Substitutions in a minibinder against a Streptomyces SnoaL-like protein

The target, a SnoaL-like domain-containing protein from Streptomyces (possibly just one domain of it): MRLTLTDPLSGTLHAFLTRHTVQERNKALALALVESANRGEPCLLTALFAPDRPLLVCDSVLADGDHVALRLTATTGTAARCLFAEFRFDGEGRITEHHTTPRADAGPPAVTDHHPLPPAPRRPQGLAER

The starting design, a 90-residue minibinder: SDWRRPLEEIKEELMAMPLSEEDLRKLKELERELLAKRRGLEEKKREYEKREGEMDARIQIRSIKAQINLINGFLEVVRALKKKAEEALA

In silico complex, binder last:
Amino acid sequence: MRLTLTDPLSGTLHAFLTRHTVQERNKALALALVESANRGEPCLLTALFAPDRPLLVCDSVLADGDHVALRLTATTGTAARCLFAEFRFDGEGRITEHHTTPRADAGPPAVTDHHPLPPAPRRPQGLAER
Amino acid sequence: SDWRRPLEEIKEELMAMPLSEEDLRKLKELERELLAKRRGLEEKKREYEKREGEMDARIQIRSIKAQINLINGFLEVVRALKKKAEEALA
């Protein structure tokens, strides 16, 4: 007997829609912060760089569950820095946690090579969701 | 990083399965729910567009557009599965 009421069609499609609706919302909210920072509007990212206003380019965005991670390049004049920003969202789309790891512009390589700031990985909330 | 590839993989898996009358009923119901959700999002987007000068409104518009894009992709999959089921049951 096939278990069509609990089969992949119903469960798979609803699970996909539920998960990705939240992830797409959260990614768009995070990217909107980058846009706001580039416009000079007050937001979480703008406060990190005050009084400077680098141009931010999002190189990578990852979402999983209620978590979003961005890799950014911040450019001031000719100097460029790599940044990693992590956000966690509640069910209403409000940011409940954030962490940004700006990599200092080290200048010549001999200054800080022994303290790399690794890309911020997605935090493993996913282990509970396997 | 986006939903398109995983959704296509799900579509291919489901297109390979036999679909029942109950599955067709569920697909029709899902399509109606998606269309209603899209309409609600489009109405909310139009409300925010009246305030596009405000940062909060621009943030919401971007989020709504992303959700509508996902719904449109999902509708394509649901409609393909409906067509398959209708042809198999005819």

The site was a mostly helical stretch of the target. One end was hydrophobic, with Leu9, Leu13, Phe16 and Leu17; the middle was more polar, with His20, Thr21, Glu24 and Arg25; and the far end ran past Leu29 and Ala32 to Glu35, Arg39 and a loop carrying Glu41. The binder's first two helices met the hydrophobic end, while its third ran along the site.

All structures and binding effects here came from calculation, not experiment. Each trial changed the best design so far, called the reference, and was compared with it. Residues labelled "target" belong to the target, and the others to the binder.

Trial 1. Changing aspartate 23 to threonine, in helix 2, made predicted affinity fall sharply. Asp23 had packed on target Leu9 while sitting near the like charge of target Asp7. Threonine removed that charge, but it only grazed the leucine, and the binder shifted on the target. The lost packing may have mattered, although it hardly explained so large a drop. The starting design remained the reference.

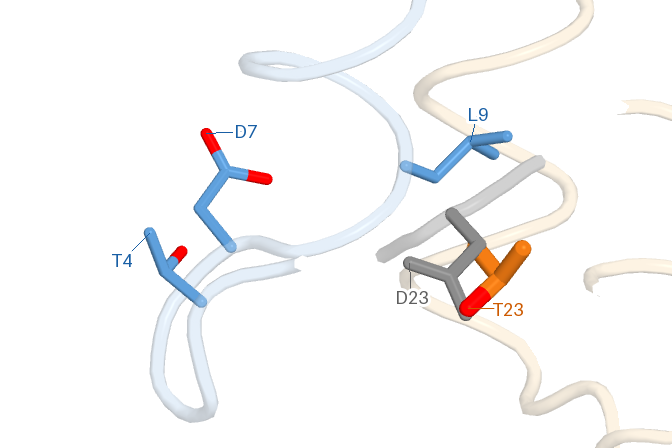
Aspartate 23 to threonine near target Asp7 and Leu9, with the old side chain in gray, the new one in orange and target residues in blue. Here and below, any dashes link polar atoms that lie close in one sampled model; the discussion ignores those that don't recur across predictions.

Trial 2. With leucine 14 to phenylalanine, in helix 1, computed binding went up. The leucine had touched target Leu9 and Leu13, whereas the ring packed only on Leu9. Elsewhere, Lys26 came to rest against target Ser10. A broad aromatic face may have covered the target leucine better, or helped seat the neighboring helix. This design became the reference.

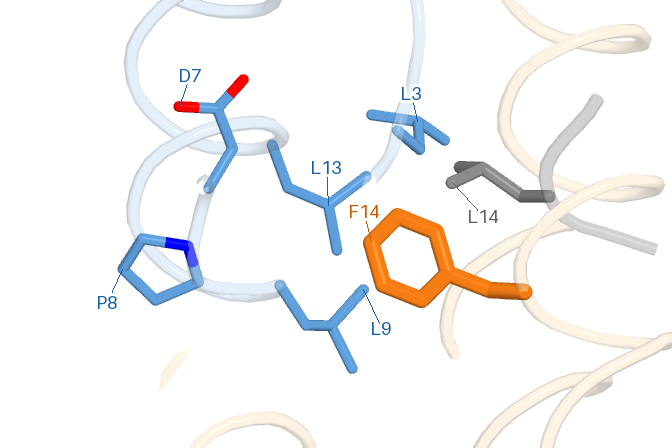
Leucine 14 to phenylalanine, with target Pro8, Leu9 and Leu13.

Trial 3. Arginine 58 to tryptophan, alanine 66 to arginine and leucine 70 to serine, all in helix 3, were together strongly disfavored by the calculation. Arg58 had formed a salt bridge with target Glu41, Ala66 had lain against target Glu24, and Leu70 had packed on target Leu17, His20 and Thr21. The variant could not be placed reliably on the target, so neither new contacts nor a single culprit could be identified. It was dropped.

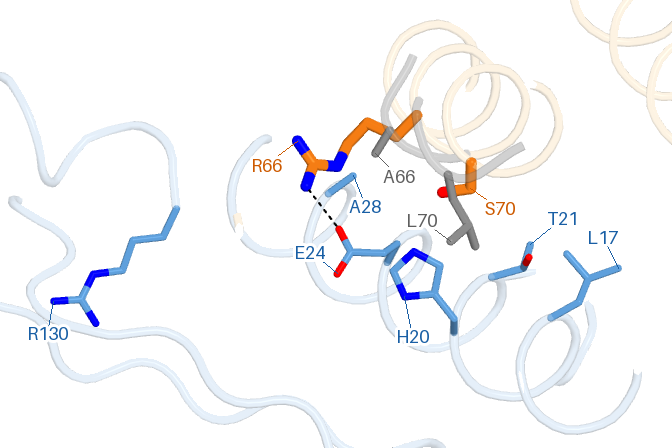
Leucine 70 to serine and alanine 66 to arginine, with target Leu17, His20, Thr21 and Glu24.

Trial 4. Leucine 19 to phenylalanine, aspartate 23 to glutamine and alanine 88 to serine together raised predicted affinity. In the loop between the first two helices, Phe19 packed on target Leu9, which the leucine had scarcely reached. Gln23 traded the aspartate's packing on that same residue for a hydrogen bond to target Asp7. Position 88, late in helix 3, made no lasting contact either way. Fuller hydrophobic cover and the new bond were both plausible contributors, but neither was isolated. All three substitutions were carried forward.

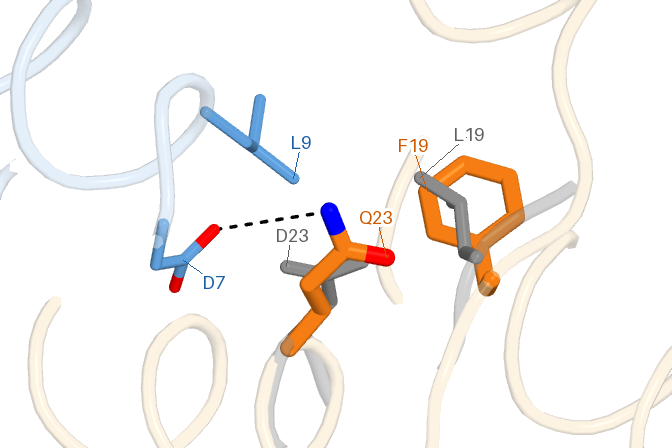
Aspartate 23 to glutamine and leucine 19 to phenylalanine, beside target Asp7 and Leu9.

Trial 5. Lysine 26 to tyrosine, glutamate 33 to histidine and arginine 58 to aspartate lowered computed binding. In helix 2, Tyr26 extended the lysine's contact with target Ser10 to target Leu3, Leu9 and Leu13, while His33 lost the glutamate's hydrogen bond to target His14. Asp58 gave up the salt bridge to target Glu41 and only brushed target Arg39, despite their opposite charges. An acid near Glu41 may have been costly, but several other contacts also changed. The reference stood.

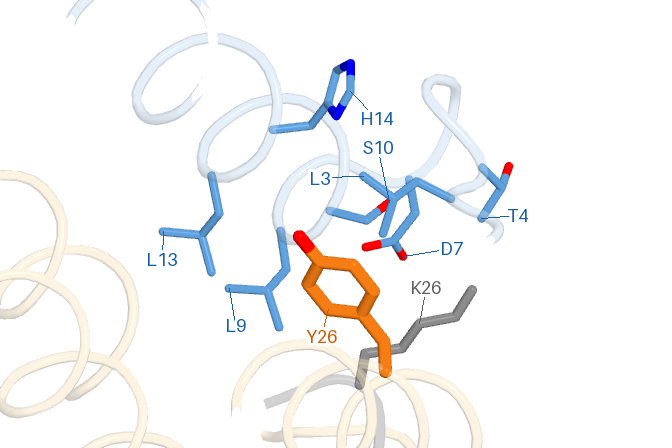
Lysine 26 to tyrosine among target Leu3, Leu9, Ser10 and Leu13.

Trial 6. Leucine 70 to glycine was predicted to destabilize the complex severely. The leucine had rested on target Leu17, His20 and Thr21, and without it no dependable binding arrangement emerged. Glycine offers no side chain for packing and tends to weaken helices, so either effect could have been responsible. Leu70 stayed.

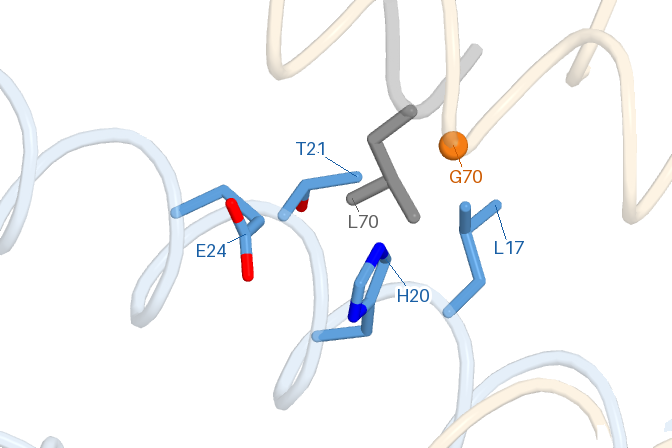
Leucine 70 to glycine, opposite target Leu17, His20 and Thr21.

Trial 7. Leucine 34 to alanine, in helix 2, was favored by the calculation. The leucine had packed on target Leu17, which alanine hardly reached. Meanwhile Ile10 gained contact with target Leu13 and Leu70 with target Glu24, while Trp3 and Pro6 came away from target Phe16, and Arg62 from target Ala28. Removing bulk perhaps let the helices settle more comfortably, since the local contact alone suggested no benefit. The alanine variant took over as the reference.

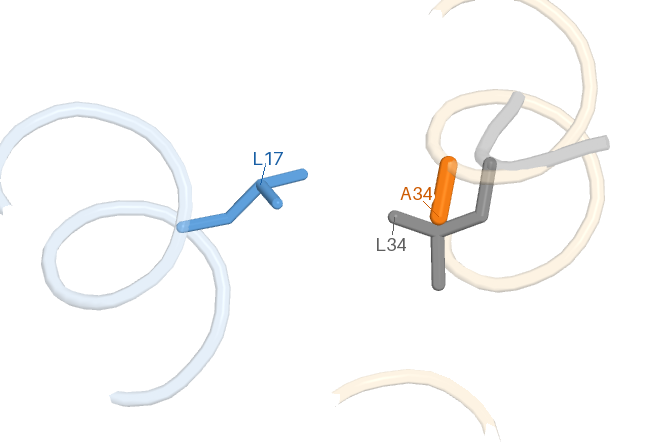
Leucine 34 to alanine, next to target Leu17.

Trial 8. After lysine 26 to arginine, predicted affinity was about the same. Arginine kept the packing on target Ser10 and also touched target Asp7, though without forming a salt bridge. Either long, basic side chain seemed to suit this edge of the site, and the lysine was retained.

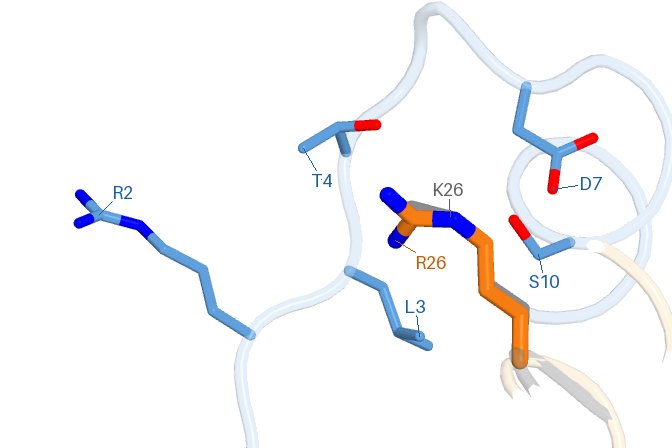
Lysine 26 to arginine, near target Asp7 and Ser10.

Trial 9. Glutamate 33 to serine left computed binding essentially unchanged. The short serine lost the hydrogen bond to target His14 and found no steady replacement. That bond was apparently worth little, as is common where water can satisfy both partners. The reference kept Glu33.

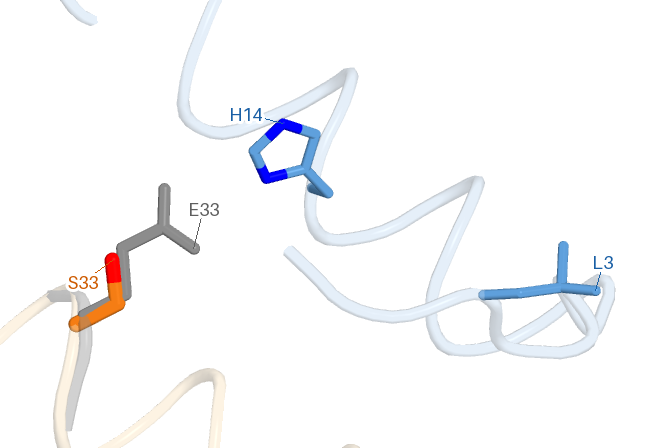
Glutamate 33 to serine, with target Leu3 and His14.

Trial 10. Leucine 70 to glycine, now in the design containing Ala34, made predicted affinity fall steeply. Packing on target His20, Thr21 and Glu24 dwindled to a faint touch on the histidine. Trp3 also lost target Glu24, and Met55 lost target Ser36, suggesting that position 70 helped hold distant parts of the interface in place. The substitution was discarded.

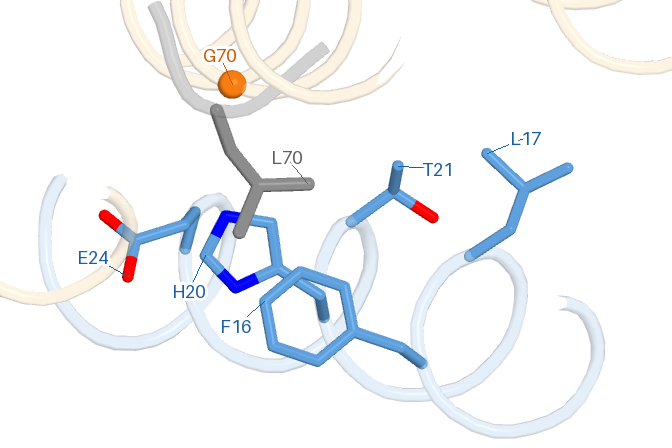
Leucine 70 to glycine, facing target His20, Thr21 and Glu24.

Trial 11. Alanine 66 to phenylalanine sent computed binding down. The ring kept the alanine's contact with target Glu24 and added target Lys27, Ala28 and Leu31. However, Met55, earlier in the same helix, lost its packing on target Ser36, Pro42 and Cys43. The bulky ring probably propped helix 3 away from the far end of the site. Ala66 remained.

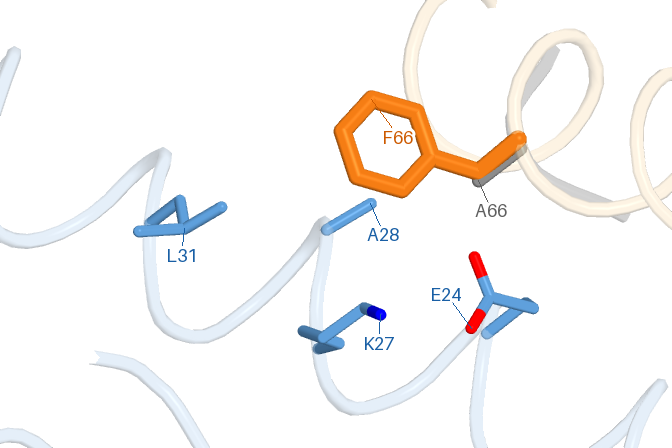
Alanine 66 to phenylalanine, with target Glu24, Lys27, Ala28 and Leu31.

Trial 12. Phenylalanine 14 to leucine, glutamate 33 to leucine and arginine 62 to glutamine were jointly disfavored by the calculation. Leu14 touched target Leu13 as well as Leu9, and Leu33 lost the hydrogen bond to target His14. In helix 3, Arg62 had packed on target Leu31 and Ala32 and formed a salt bridge with target Glu35; glutamine held none of these. Given trials 2 and 9, positions 14 and 62 were the likelier causes, but their shares could not be separated. None was kept.

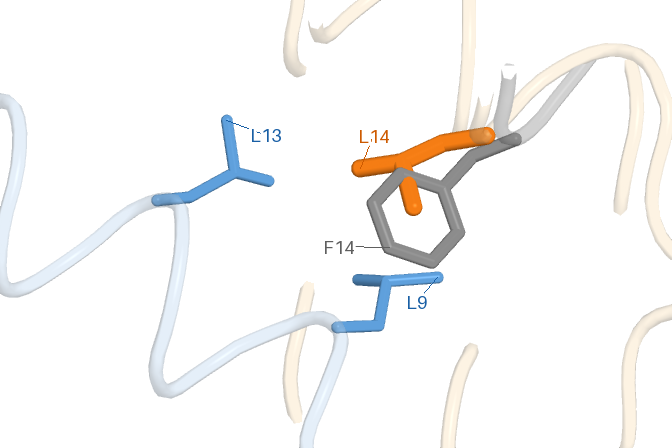
Phenylalanine 14 to leucine near target Leu9 and Leu13, with the old binder superimposed on the new pose.

Trial 13. Glutamine 23 to glutamate made no clear difference to predicted affinity. In this reference the glutamine packed on target Leu9, with its earlier hydrogen bond no longer evident, and glutamate made only a glancing contact there. Tolerance of an acid argued against charge repulsion from target Asp7 as a major factor. Gln23 was left in place.

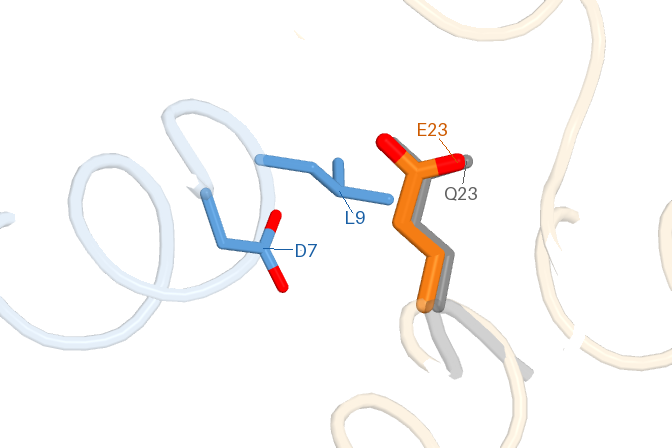
Glutamine 23 to glutamate, beside target Asp7 and Leu9.

Trial 14. With alanine 34 to valine, computed binding held roughly steady. Both residues just brushed target Leu17, although Ile10 lost its packing on target Leu13. There seemed to be room for a side chain somewhat larger than alanine but smaller than the original leucine. The reference did not change.

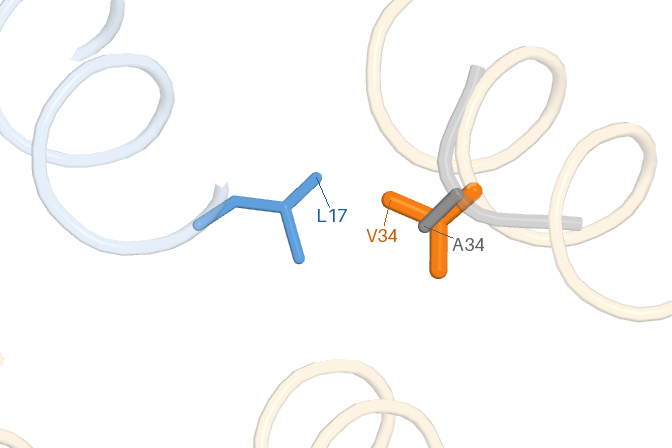
Alanine 34 to valine, next to target Leu17.

Trial 15. Leucine 70 to threonine was neither favored nor disfavored by the calculation. Threonine kept the packing on target His20 and Thr21 but not Glu24, and Trp3 regained target Phe16. A compact, branched side chain apparently filled enough of this partly polar spot, which glycine could not do. Leucine was retained.

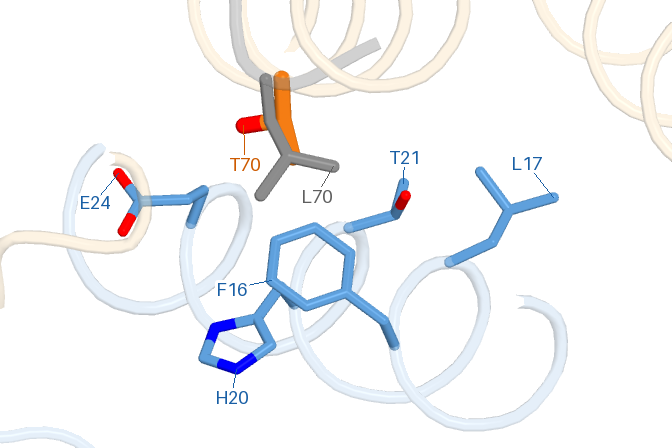
Leucine 70 to threonine, with target His20, Thr21 and Glu24.

Trial 16. Methionine 55 to lysine, in helix 3, left predicted affinity about level. Methionine had spread over target Ser36, Glu41, Pro42 and Cys43. Lysine packed on target Glu41 and hydrogen-bonded to the backbone of target Pro42, while Arg58 gained a hydrogen bond to target Ser36 and packing on target Arg39. These contacts may have offset the lost ones. Met55 stayed.

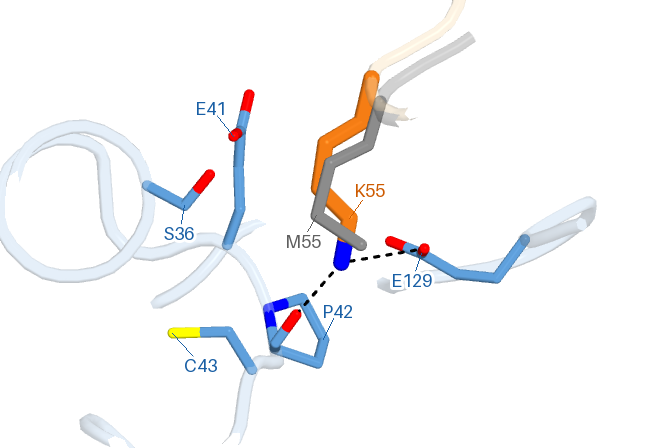
Methionine 55 to lysine, near target Ser36, Glu41, Pro42 and Cys43.

Trial 17. Leucine 70 to lysine was predicted to destabilize the complex greatly. Lysine formed a salt bridge with target Glu24 but abandoned target His20 and Thr21. The binder moved, and Trp3 lost target His20 while Asp2 lost its salt bridge to target Lys27. The new charge pair seemed a poor substitute for the packing that leucine and threonine shared. The variant was set aside.

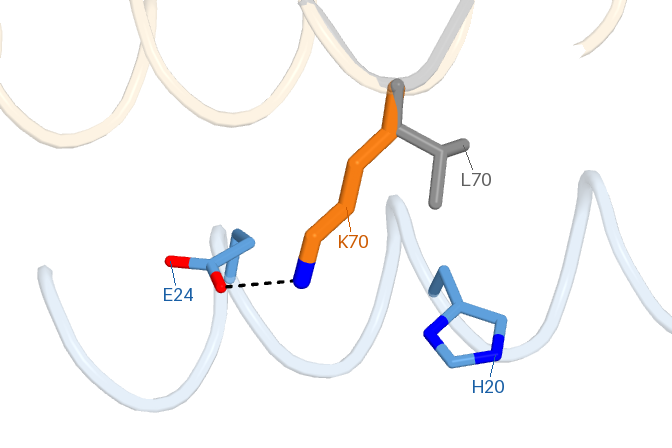
Leucine 70 to lysine near target His20 and Glu24, with the old binder overlaid on the new pose.

Trial 18. Computed binding went down with proline 6 to lysine, in helix 1. Proline had only skimmed target Phe16, and lysine did little more against target Phe16 and His20. Trp3 gained target Phe16, but Asp2 lost its salt bridge to target Lys27 and Met55 left target Pro42. Proline's rigidity may have positioned the binder's N-terminus, since its own contact explained little. It was kept.

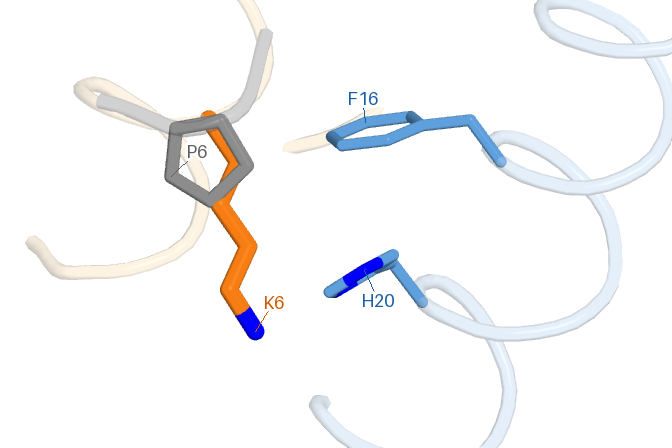
Proline 6 to lysine, with target Phe16 and His20.

Trial 19. Aspartate 56 to glutamate, in helix 3, had no appreciable effect on predicted affinity. Neither residue made sustained contact with the target, and the charge was unchanged. The reference stayed as it was.

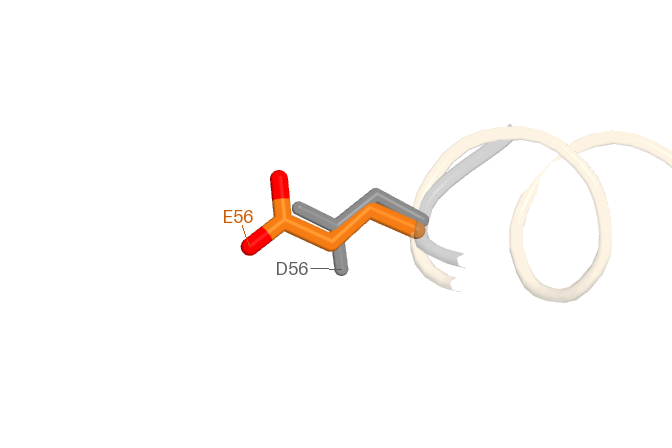
Aspartate 56 to glutamate, with no target residue near enough to be drawn.

The best design overall was the one from trial 7, carrying Phe14, Phe19, Gln23, Ala34 and Ser88. Its predicted binding was far better than that of the starting design, and its interface was modelled with confidence.

Its sequence: SDWRRPLEEIKEEFMAMPFSEEQLRKLKELEREALAKRRGLEEKKREYEKREGEMDARIQIRSIKAQINLINGFLEVVRALKKKAEESLA

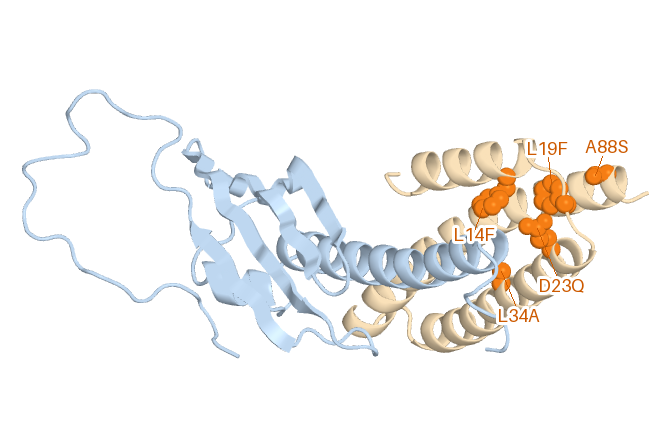
The final complex, with the target in pale blue, the binder in pale orange and side chains that differ from the start as orange spheres.

For this target, the predictions favored hydrophobic cover of the leucine-rich end. Phe14, Phe19 and Leu27 gathered on target Leu9, though only Phe14 had its benefit shown alone. Leu7, Ile10, Leu30 and Phe74, which were never varied, covered target Leu13 and Phe16 between them. Position 34, near target Leu17, did best with a small residue, alanine or valine.

In the middle of the site, the calculations favored an uncharged side chain at position 70 that packed on target His20 and Thr21, either leucine or threonine, with a small alanine at 66. At the far end, Arg58 and Arg62 paired with target Glu41 and Glu35. Keeping both looked prudent, although they were replaced only alongside other substitutions. Positions 26, 33, 55 and 56 each tolerated an alternative, and position 23 accepted glutamine or glutamate.

The predictions argued most strongly against glycine or lysine at 70 and threonine at 23, and also against phenylalanine at 66 and lysine in place of Pro6. An extra local contact or salt bridge did not improve computed binding when the rest of the interface loosened around it.